# Reshaping a minibinder for a PTS EIIB domain

The target is a protein containing a PTS EIIB type-2 domain, a module of bacterial sugar phosphotransferase systems.

Target sequence: MAQILLGTVTLRIGLWRRCGTSIRKTDRRSDMTERVTKTASDVKLIVFACEAGMGSSLMGANQLKKMVKKAKLGIAVVHRPVGQLADDADVIVVHQGLAKQAREKVPTAAIVPFVLFMNDPSVKQLVATLKAGEPVVSKI

The starting binder was a helical miniprotein of 68 residues.

Starting sequence: SEEEREFEAYLPAARRAMAELYERAKRKGKRREARRIYRKFRRLARRRNEDDIDDMMDLFEDMYDLLD

Predicted structure:
């Protein structure tokens, strides 16, 4: 009788311990990927990443440099080939065709893929997010 | 310096990119407007002054808007 009552309480505790996966459920299971998130004040280096020799990517990199300068963010912006990405990058801005390579090479960075080499909406949103002091959430 | 090397790489890439956009604009029937932008770009590029990069980027934006 007492062991059954303890078993009942244990089963309830056990059910709560199995449902103590509720701690795991509070991990937002619907978010199947945990995206890297960078606090805006922690973003010191944005890397614009490209394939070597892409002239259009130099145009995108220089537009981003101009936007960051105009926003007075004090964030360094550099251009690098994807093969030279390193873990010093806090945010990597990269053409969508190279985004998975960038994520694999620097899993600690927030990845911002773009589709347009100029006036890309995601690049504009990145700068607006940083200007507002909001966290940068990796898009992949 | 690294800044000088980046500008030295930027300038020939920018010349090639602008020439390609100019040809695209001509094929879209925008020859007159594109020629005006292209001439302004060529004047800036001849100066070889990295302080002109922002103005060159404005001309790229104008050319992309033309092609939109």
């Amino acid at each position: 009788m007492a062991q059954i009552l303890l078993g009942t309480v244990t089963l309830r505790i056990g059910l709560w311990r199995r449902c103590g996966t509720s701690i795991r459920k509070t991990d937002r299971r619907s978010d199947m990927t945990e995206r890297v998130t960078k606090t805006a004040s922690d973003v010191k280096l944005i890397v614009f990443a490209c394939e070597a020799g892409m002239g259009s990517s130099l145009m995108g990199a220089n537009q981003l440099k101009k936007m960051v300068k105009k926003a007075k963010l004090g964030i360094a912006v550099v251009h690098r080939p994807v093969g030279q990405l390193a873990d010093d990058a806090d945010v990597i801005v990269v053409h969508q065709g190279l985004a998975k390579q960038a994520r694999e090479k620097v899993p600690t960075a927030a990845i911002v893929p773009f589709v347009l080499f100029m006036n890309d909406p995601s690049v504009k949103q990145l700068v607006a997010t940083l200007k507002a002091g909001e966290p940068v959430v990796s898009k992949i | 310096s690294e800044e000088e090397r980046e500008f030295e790489a930027y300038l020939p890439a920018a010349r090639r990119a602008m020439a390609e956009l100019y040809e695209r604009a001509k094929r879209k029937g925008k020859r007159r407007e594109a020629r005006r932008i292209y001439r302004k770009f060529r004047r800036l590029a001849r100066r070889r002054n990295e302080d002109d990069i922002d103005d060159m980027m404005d001309l790229f934006e104008d050319m992309y808007d033309l092609l939109d």

The site on the target lay mainly along a helical stretch from G55 to K70, with nearby loops supplying G53, M118 and N119. All structures and binding effects described here were computed, not measured.

Each design was made from the reference, meaning the best design up to that point, and compared with it. Changes always refer to binder residues. The starting binder, which had no reliably predicted position on the target, was the first reference.

## The binder's first and third helices

Design 1 combined A9W in helix 1 with Y64W in helix 3, and predicted binding was reduced. Both changes installed a large indole ring. Like its parent, this binder had no dependable placement, so contacts could not explain the decline.

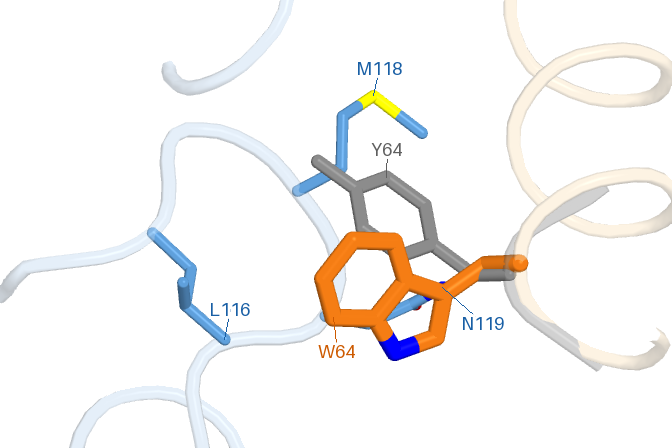
Y64W near target L116, M118 and N119, with the old binder overlaid on the new pose; in the close-ups the old side chain is gray, the new one orange and target residues blue. Throughout, dashed lines are the polar contacts of just the one model drawn; the description keeps to bonds found in a majority of the models.

Design 2, with E6Q and Y10F in helix 1 and D58I in helix 3, also scored below the reference. It removed two negative charges and a hydroxyl group, but its binding mode remained too uncertain to interpret.

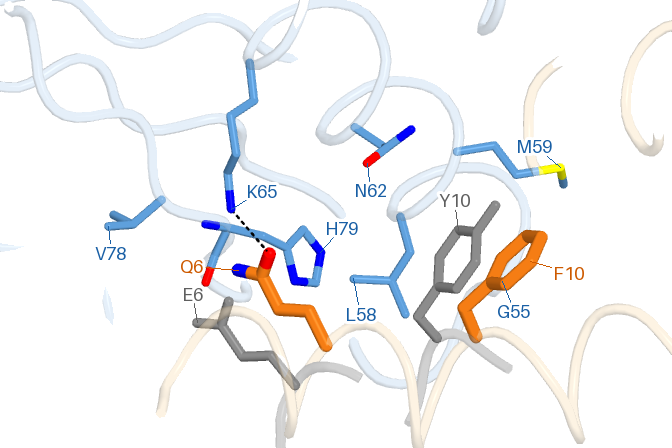
Y10F and E6Q, with target residues including G55, L58, M59 and N62.

Design 3 paired A9L with Y10F and came out far ahead in the prediction. A well-defined complex appeared, in which the binder's L9 rested against target G53 and L58, and its F10 against L58, M59 and N62. Two neighbouring nonpolar side chains plausibly suited this patch, where leucine and methionine offer greasy surface and glycine leaves room for a close approach. Y10F had not sufficed in the company it kept in design 2, and A9L was never tested alone, so the credit belonged to the pair. Design 3 became the reference.

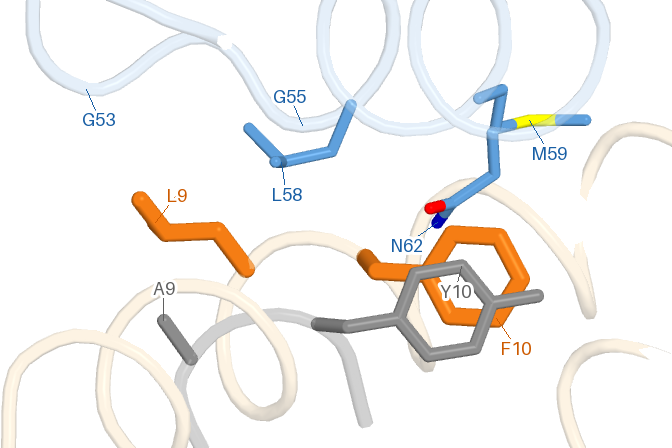
Y10F and A9L beside target G53, G55, L58, M59 and N62.

## Target L58, M59 and the lysines

Design 4 introduced L9V and A14F in helix 1 and D54E in helix 3, and was strongly disfavored by the calculation. In the reference, L9 had reached target G53 and L58, A14 had grazed M59, and D54 had formed a salt bridge with K69. Now the complex was no longer well defined. Valine may have been too short, phenylalanine too bulky or glutamate poorly placed, but these effects could not be separated.

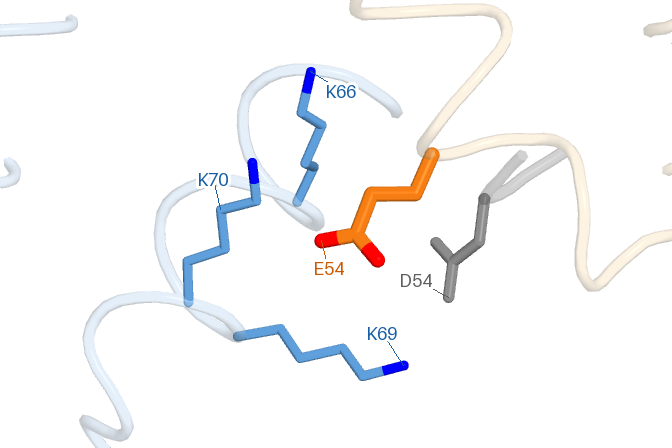
D54E near target K66, K69 and K70.

With F10Y and D58E, design 5 was predicted to bind much more weakly. The first change returned a hydroxyl to the ring lying on target L58, M59 and N62, and the second lengthened the acid paired with target K66. No reliable arrangement remained. One possible cause was the cost of burying a polar group against a largely nonpolar patch.

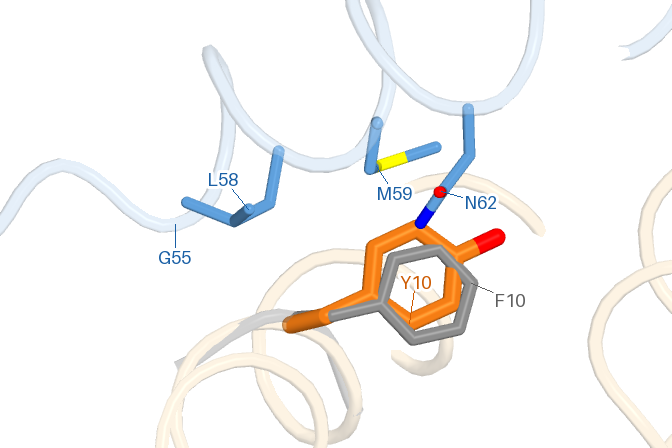
F10Y overlaid on the earlier design's pose, with target G55, L58, M59 and N62.

Design 6 carried F10A and, in helix 3, E61W, and it fell far behind in the prediction. Alanine took away the ring that had covered target L58 and M59, while tryptophan removed the charge that had paired with target K70. Either loss could have left the binder without a settled position. The reference remained design 3.

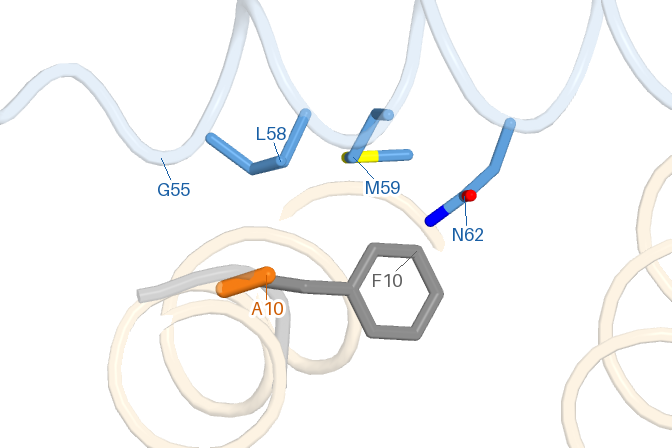
F10A overlaid on the earlier design's pose, near target G55, L58, M59 and N62.

## Between target M59 and M118

In design 7, A17F in helix 1 and K40R in helix 2 improved predicted binding. The binder's A17 had touched only target M59, whereas F17 reached S56, M59, F117 and M118. Flexible methionine side chains fit well around aromatic rings, and this ring linked the target's helix to its loop. Binder D54 also gained a salt bridge with target K66. Position 40 made no lasting contact with either side chain, so A17F was the likelier contributor, although it was not isolated. Both changes passed into the new reference.

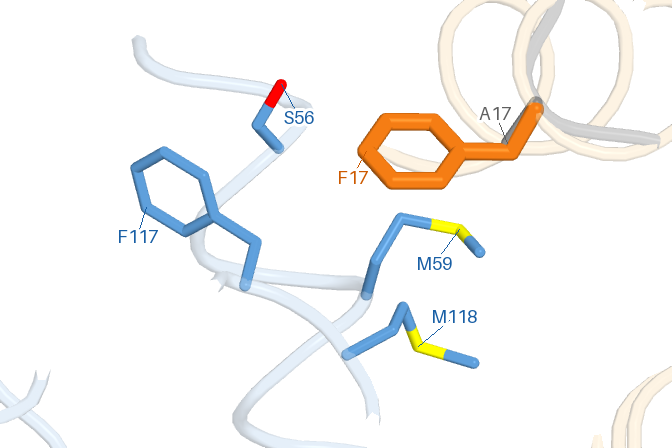
A17F among target S56, M59, F117 and M118.

Design 8 made the changes E20S in helix 1 and Y64M in helix 3, and scored far below that reference. Neither residue at position 20 engaged the target consistently. Y64 had lain against target M118 and N119, but M64 kept only N119. Helix 1 also lost contacts, with F10 leaving target N62, A14 leaving M59 and F17 leaving S56. The spread of these losses suggested a shift in how the whole binder sat.

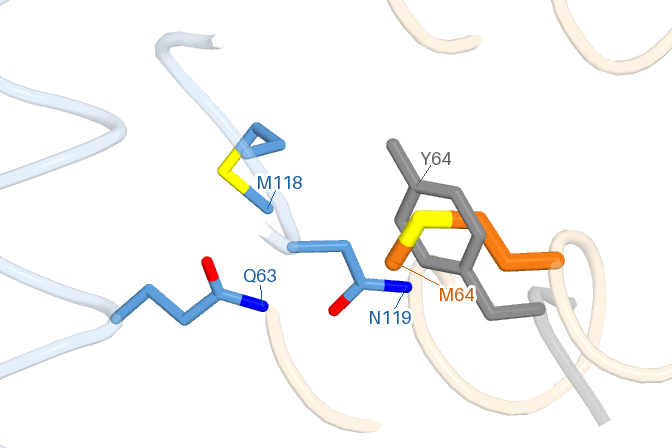
Y64M with target Q63, M118 and N119.

Design 9 brought together F10Y, A14V and the helix 3 change F60H, and predicted binding was greatly reduced. Y10 still met target L58 and M59 but missed N62. V14 stayed on M59, and H60, like the phenylalanine before it, touched M59 and M118. Elsewhere, the binder's M57 lost target N62 and its Y64 lost M118. The changed positions thus kept most of their partners, but two now presented more polar groups to nonpolar surface, which may have been costly.

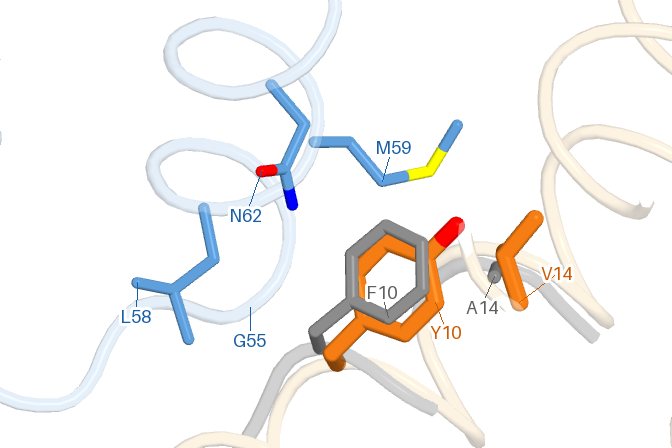
F10Y and A14V beside target G55, L58, M59 and N62.

Design 10 combined E20S, F60I and Y64M, and was predicted to bind more tightly than the reference, still design 7. S20 stayed out of regular contact, and I60 only brushed target M118 where F60 had pressed on both M59 and M118. However, M64 now held both M118 and N119. Binder M57 gained target M59, D58 gained a salt bridge with K70, and E61 formed a hydrogen bond with Q63. In exchange, the F17 contact with S56 and the salt bridges from D54 to K66 and E61 to K70 disappeared.

This design differed from design 8 only by F60I, so that change turned a large predicted loss into a gain in this background. Perhaps the smaller, still nonpolar isoleucine let its neighbours settle better against the target. A side chain could evidently help while making less contact itself. All three changes were carried forward in the new reference.

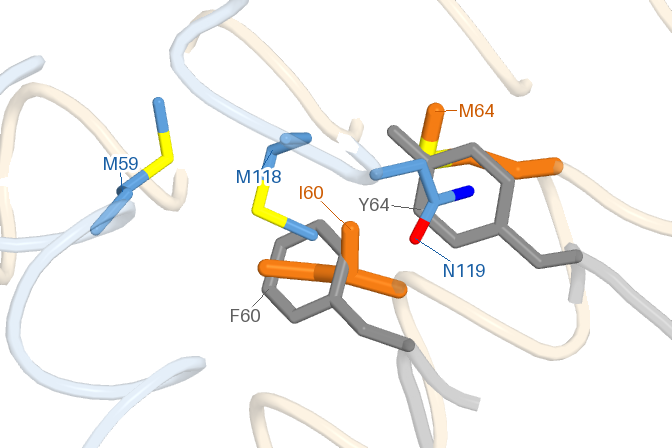
Y64M and F60I near target M59, M118 and N119.

## The face of helix 1 and its helix 3 neighbours

Design 11, bearing F10W and the helix 2 change R35E, was heavily disfavored by the calculation. W10 touched target L58 and M59, as F10 had, but binder L9 lost G53, I53 lost N62 and M57 lost M59. The larger ring may have propped the surfaces apart. Position 35 had no stable target contact before or after, though its charge reversal could have acted indirectly.

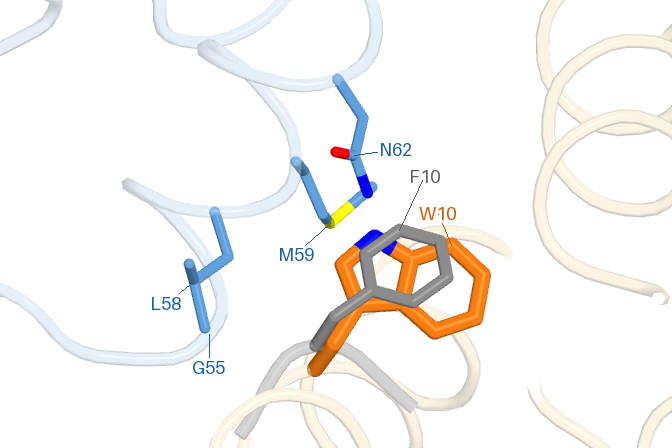
F10W with target G55, L58, M59 and N62.

L9Y and F17N put design 12 far behind in the prediction. Y9 lay on target L58, whereas the reference's L9 had lain on G53. N17 retained M59 but did not reach M118, and the binder's A14 and M57 both came away from M59. A short polar amide was probably a poor substitute for a ring between two methionines, although the tyrosine may have shared the blame.

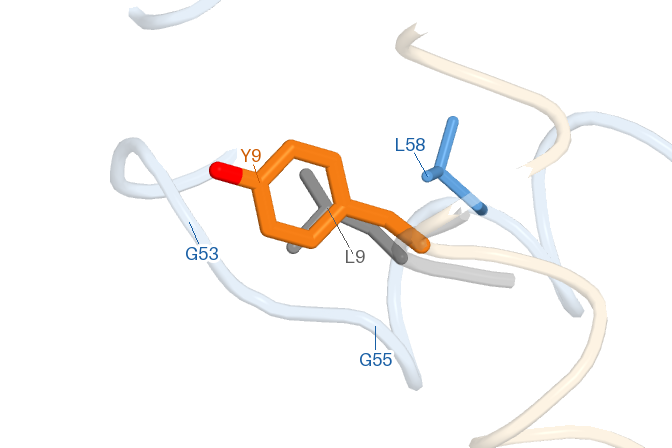
L9Y near target G53, G55 and L58.

Design 13 contained L11F in helix 1 and E61D, and it scored far below the reference, with no trustworthy placement. L11 had made no persistent target contact, while E61 had hydrogen-bonded to target Q63 and formed a salt bridge with K66. Aspartate keeps the charge but is one carbon shorter, so it may have fallen short of these partners. An effect of F11 on the binder's own fold was also possible.

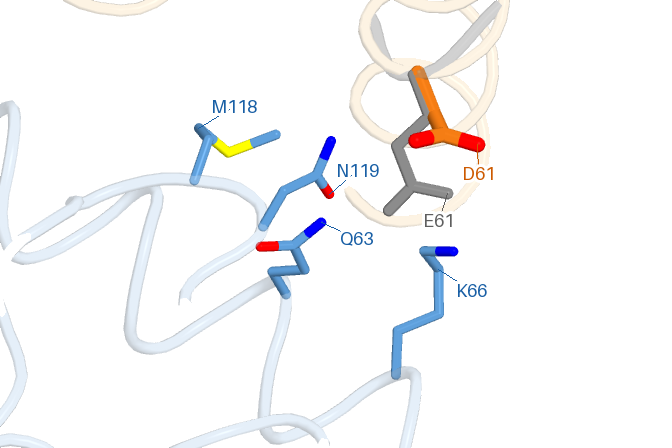
E61D overlaid on the earlier design's pose, with target Q63, K66, M118 and N119.

For design 14, with F10Y and F17D, predicted binding dropped sharply. The two phenylalanines had together covered target L58, M59 and M118. Adding a hydroxyl to one and replacing the other with a charged group left no well-defined complex, consistent with a patch that prefers nonpolar partners.

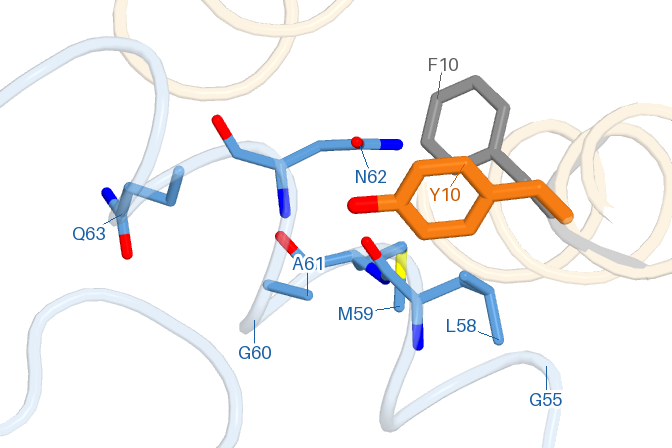
F10Y overlaid on the earlier design's pose, with target residues including G55, L58, M59 and N62.

Design 15 had A14M and M64H and was predicted to bind far more weakly. A14 had fitted against target M59, and M64 against M118 and N119, but the new binder could not be placed with confidence. Methionine may have crowded the space at position 14, where valine and phenylalanine had also accompanied large losses. Histidine may have suited the target's loop poorly as well.

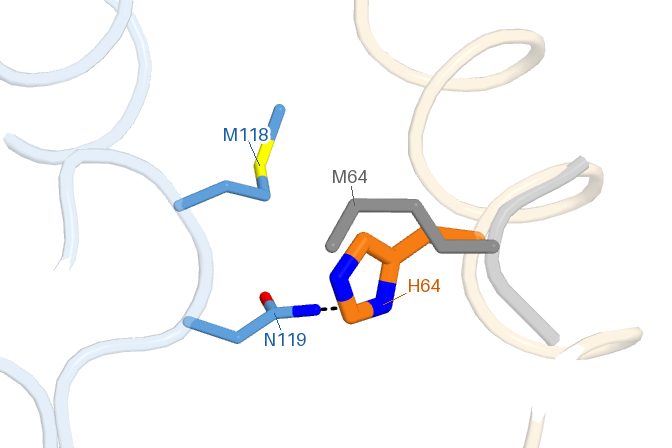
M64H beside target M118 and N119.

## Along the target helix from N62 to K70

Design 16 joined F10L to the helix 3 change I53N, and predicted binding was much reduced. Locally, both looked reasonable: L10 touched target L58, M59 and also N62, while N53 hydrogen-bonded to N62, against which isoleucine had simply rested. Yet binder L9 lost target G53, D54 lost its close fit against K66, and M57 lost M59. The new hydrogen bond apparently did not make up for looser packing elsewhere.

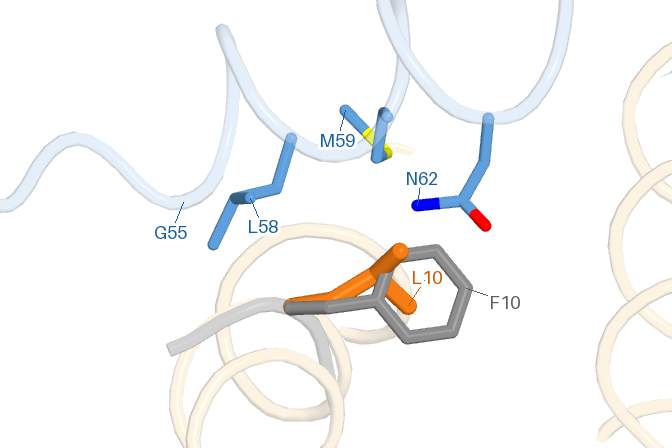
F10L with target G55, L58, M59 and N62.

Design 17 shortened three side chains through A13G in helix 1, I53V and E61D, and came out far behind in the prediction. A13 had sat against target G55, whereas G13 merely skimmed M59. V53 hardly reached N62, and D61 traded its hydrogen bond and salt bridge for faint contacts with Q63, K66 and K70. Binder D54 and M57 also lost packing on target K66 and M59, respectively, and the D58 salt bridge with K70 broke. Lost reach was a plausible explanation, and glycine may also have destabilized helix 1.

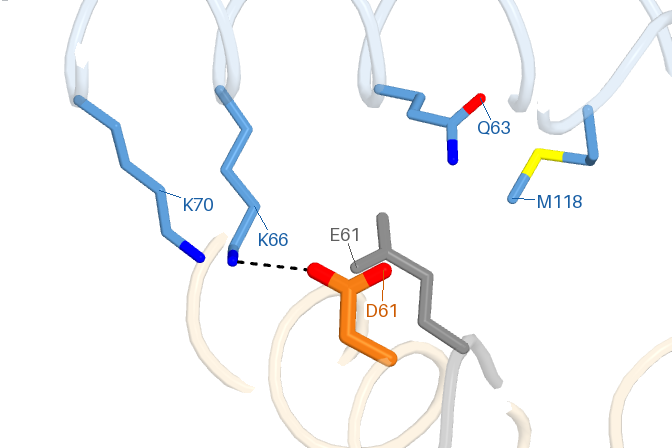
E61D near target Q63, K66, K70 and M118.

In design 18, D54Y and M64L left predicted binding essentially unchanged. D54 had leaned on target K66 and formed a salt bridge with K69. Y54 gave up that charge pair but lay along K65, K66 and K69, whose long hydrocarbon stems can support a ring. L64 kept target M118 and lost N119. Gains and losses may have cancelled, or both changes may have been neutral. The reference was retained.

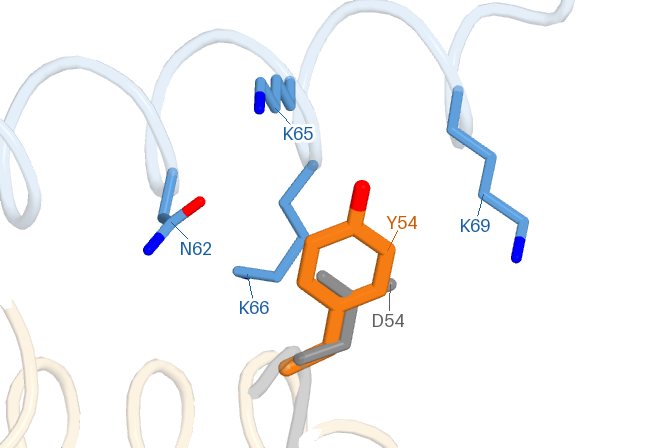
D54Y with target N62, K65, K66 and K69.

## What the target asks of a binder

The best design overall was design 10, which carried A9L, Y10F, A17F, E20S, K40R, F60I and Y64M. It scored far above the starting binder and had a confidently predicted interface.

Final sequence: SEEEREFELFLPAARRFMASLYERAKRKGKRREARRIYRRFRRLARRRNEDDIDDMMDLIEDMMDLLD

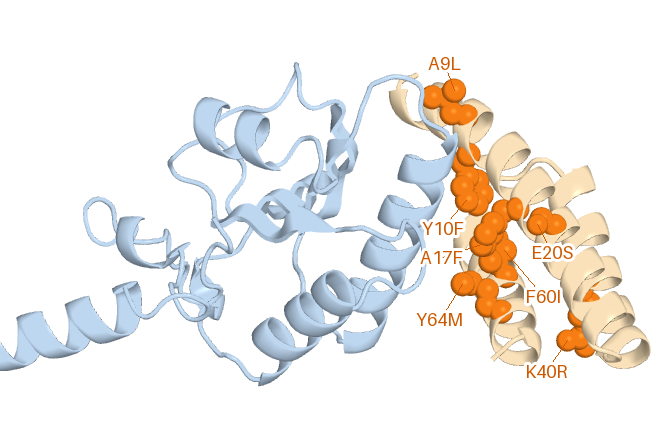
The final complex, with the target in pale blue, the binder in pale orange and side chains that differ from the start as orange spheres.

On helix 1, the predictions favored a closely fitted nonpolar face: leucine at 9 by target G53, phenylalanine at 10 over L58 and M59, and phenylalanine at 17 between M59 and M118. Small alanines at 13 and 14 fitted against target G55 and M59.

On helix 3, they favored I53 against target N62 and a central M57 touching M59, N62, Q63, K66 and M118. M64 suited target M118 and N119 when accompanied by isoleucine rather than phenylalanine at 60. The binder's acids D54, D58 and E61 complemented target K66, K69 and K70, with the length of E61 also serving Q63. Position 54 tolerated tyrosine, at least alongside L64.

The predictions disfavored designs with anything tried in place of F10, polar residues at 17, larger residues at 14, or shorter ones at 13, 53 and 61. Because those changes always came with others, they are best read as patterns to avoid, with the share of each change still uncertain.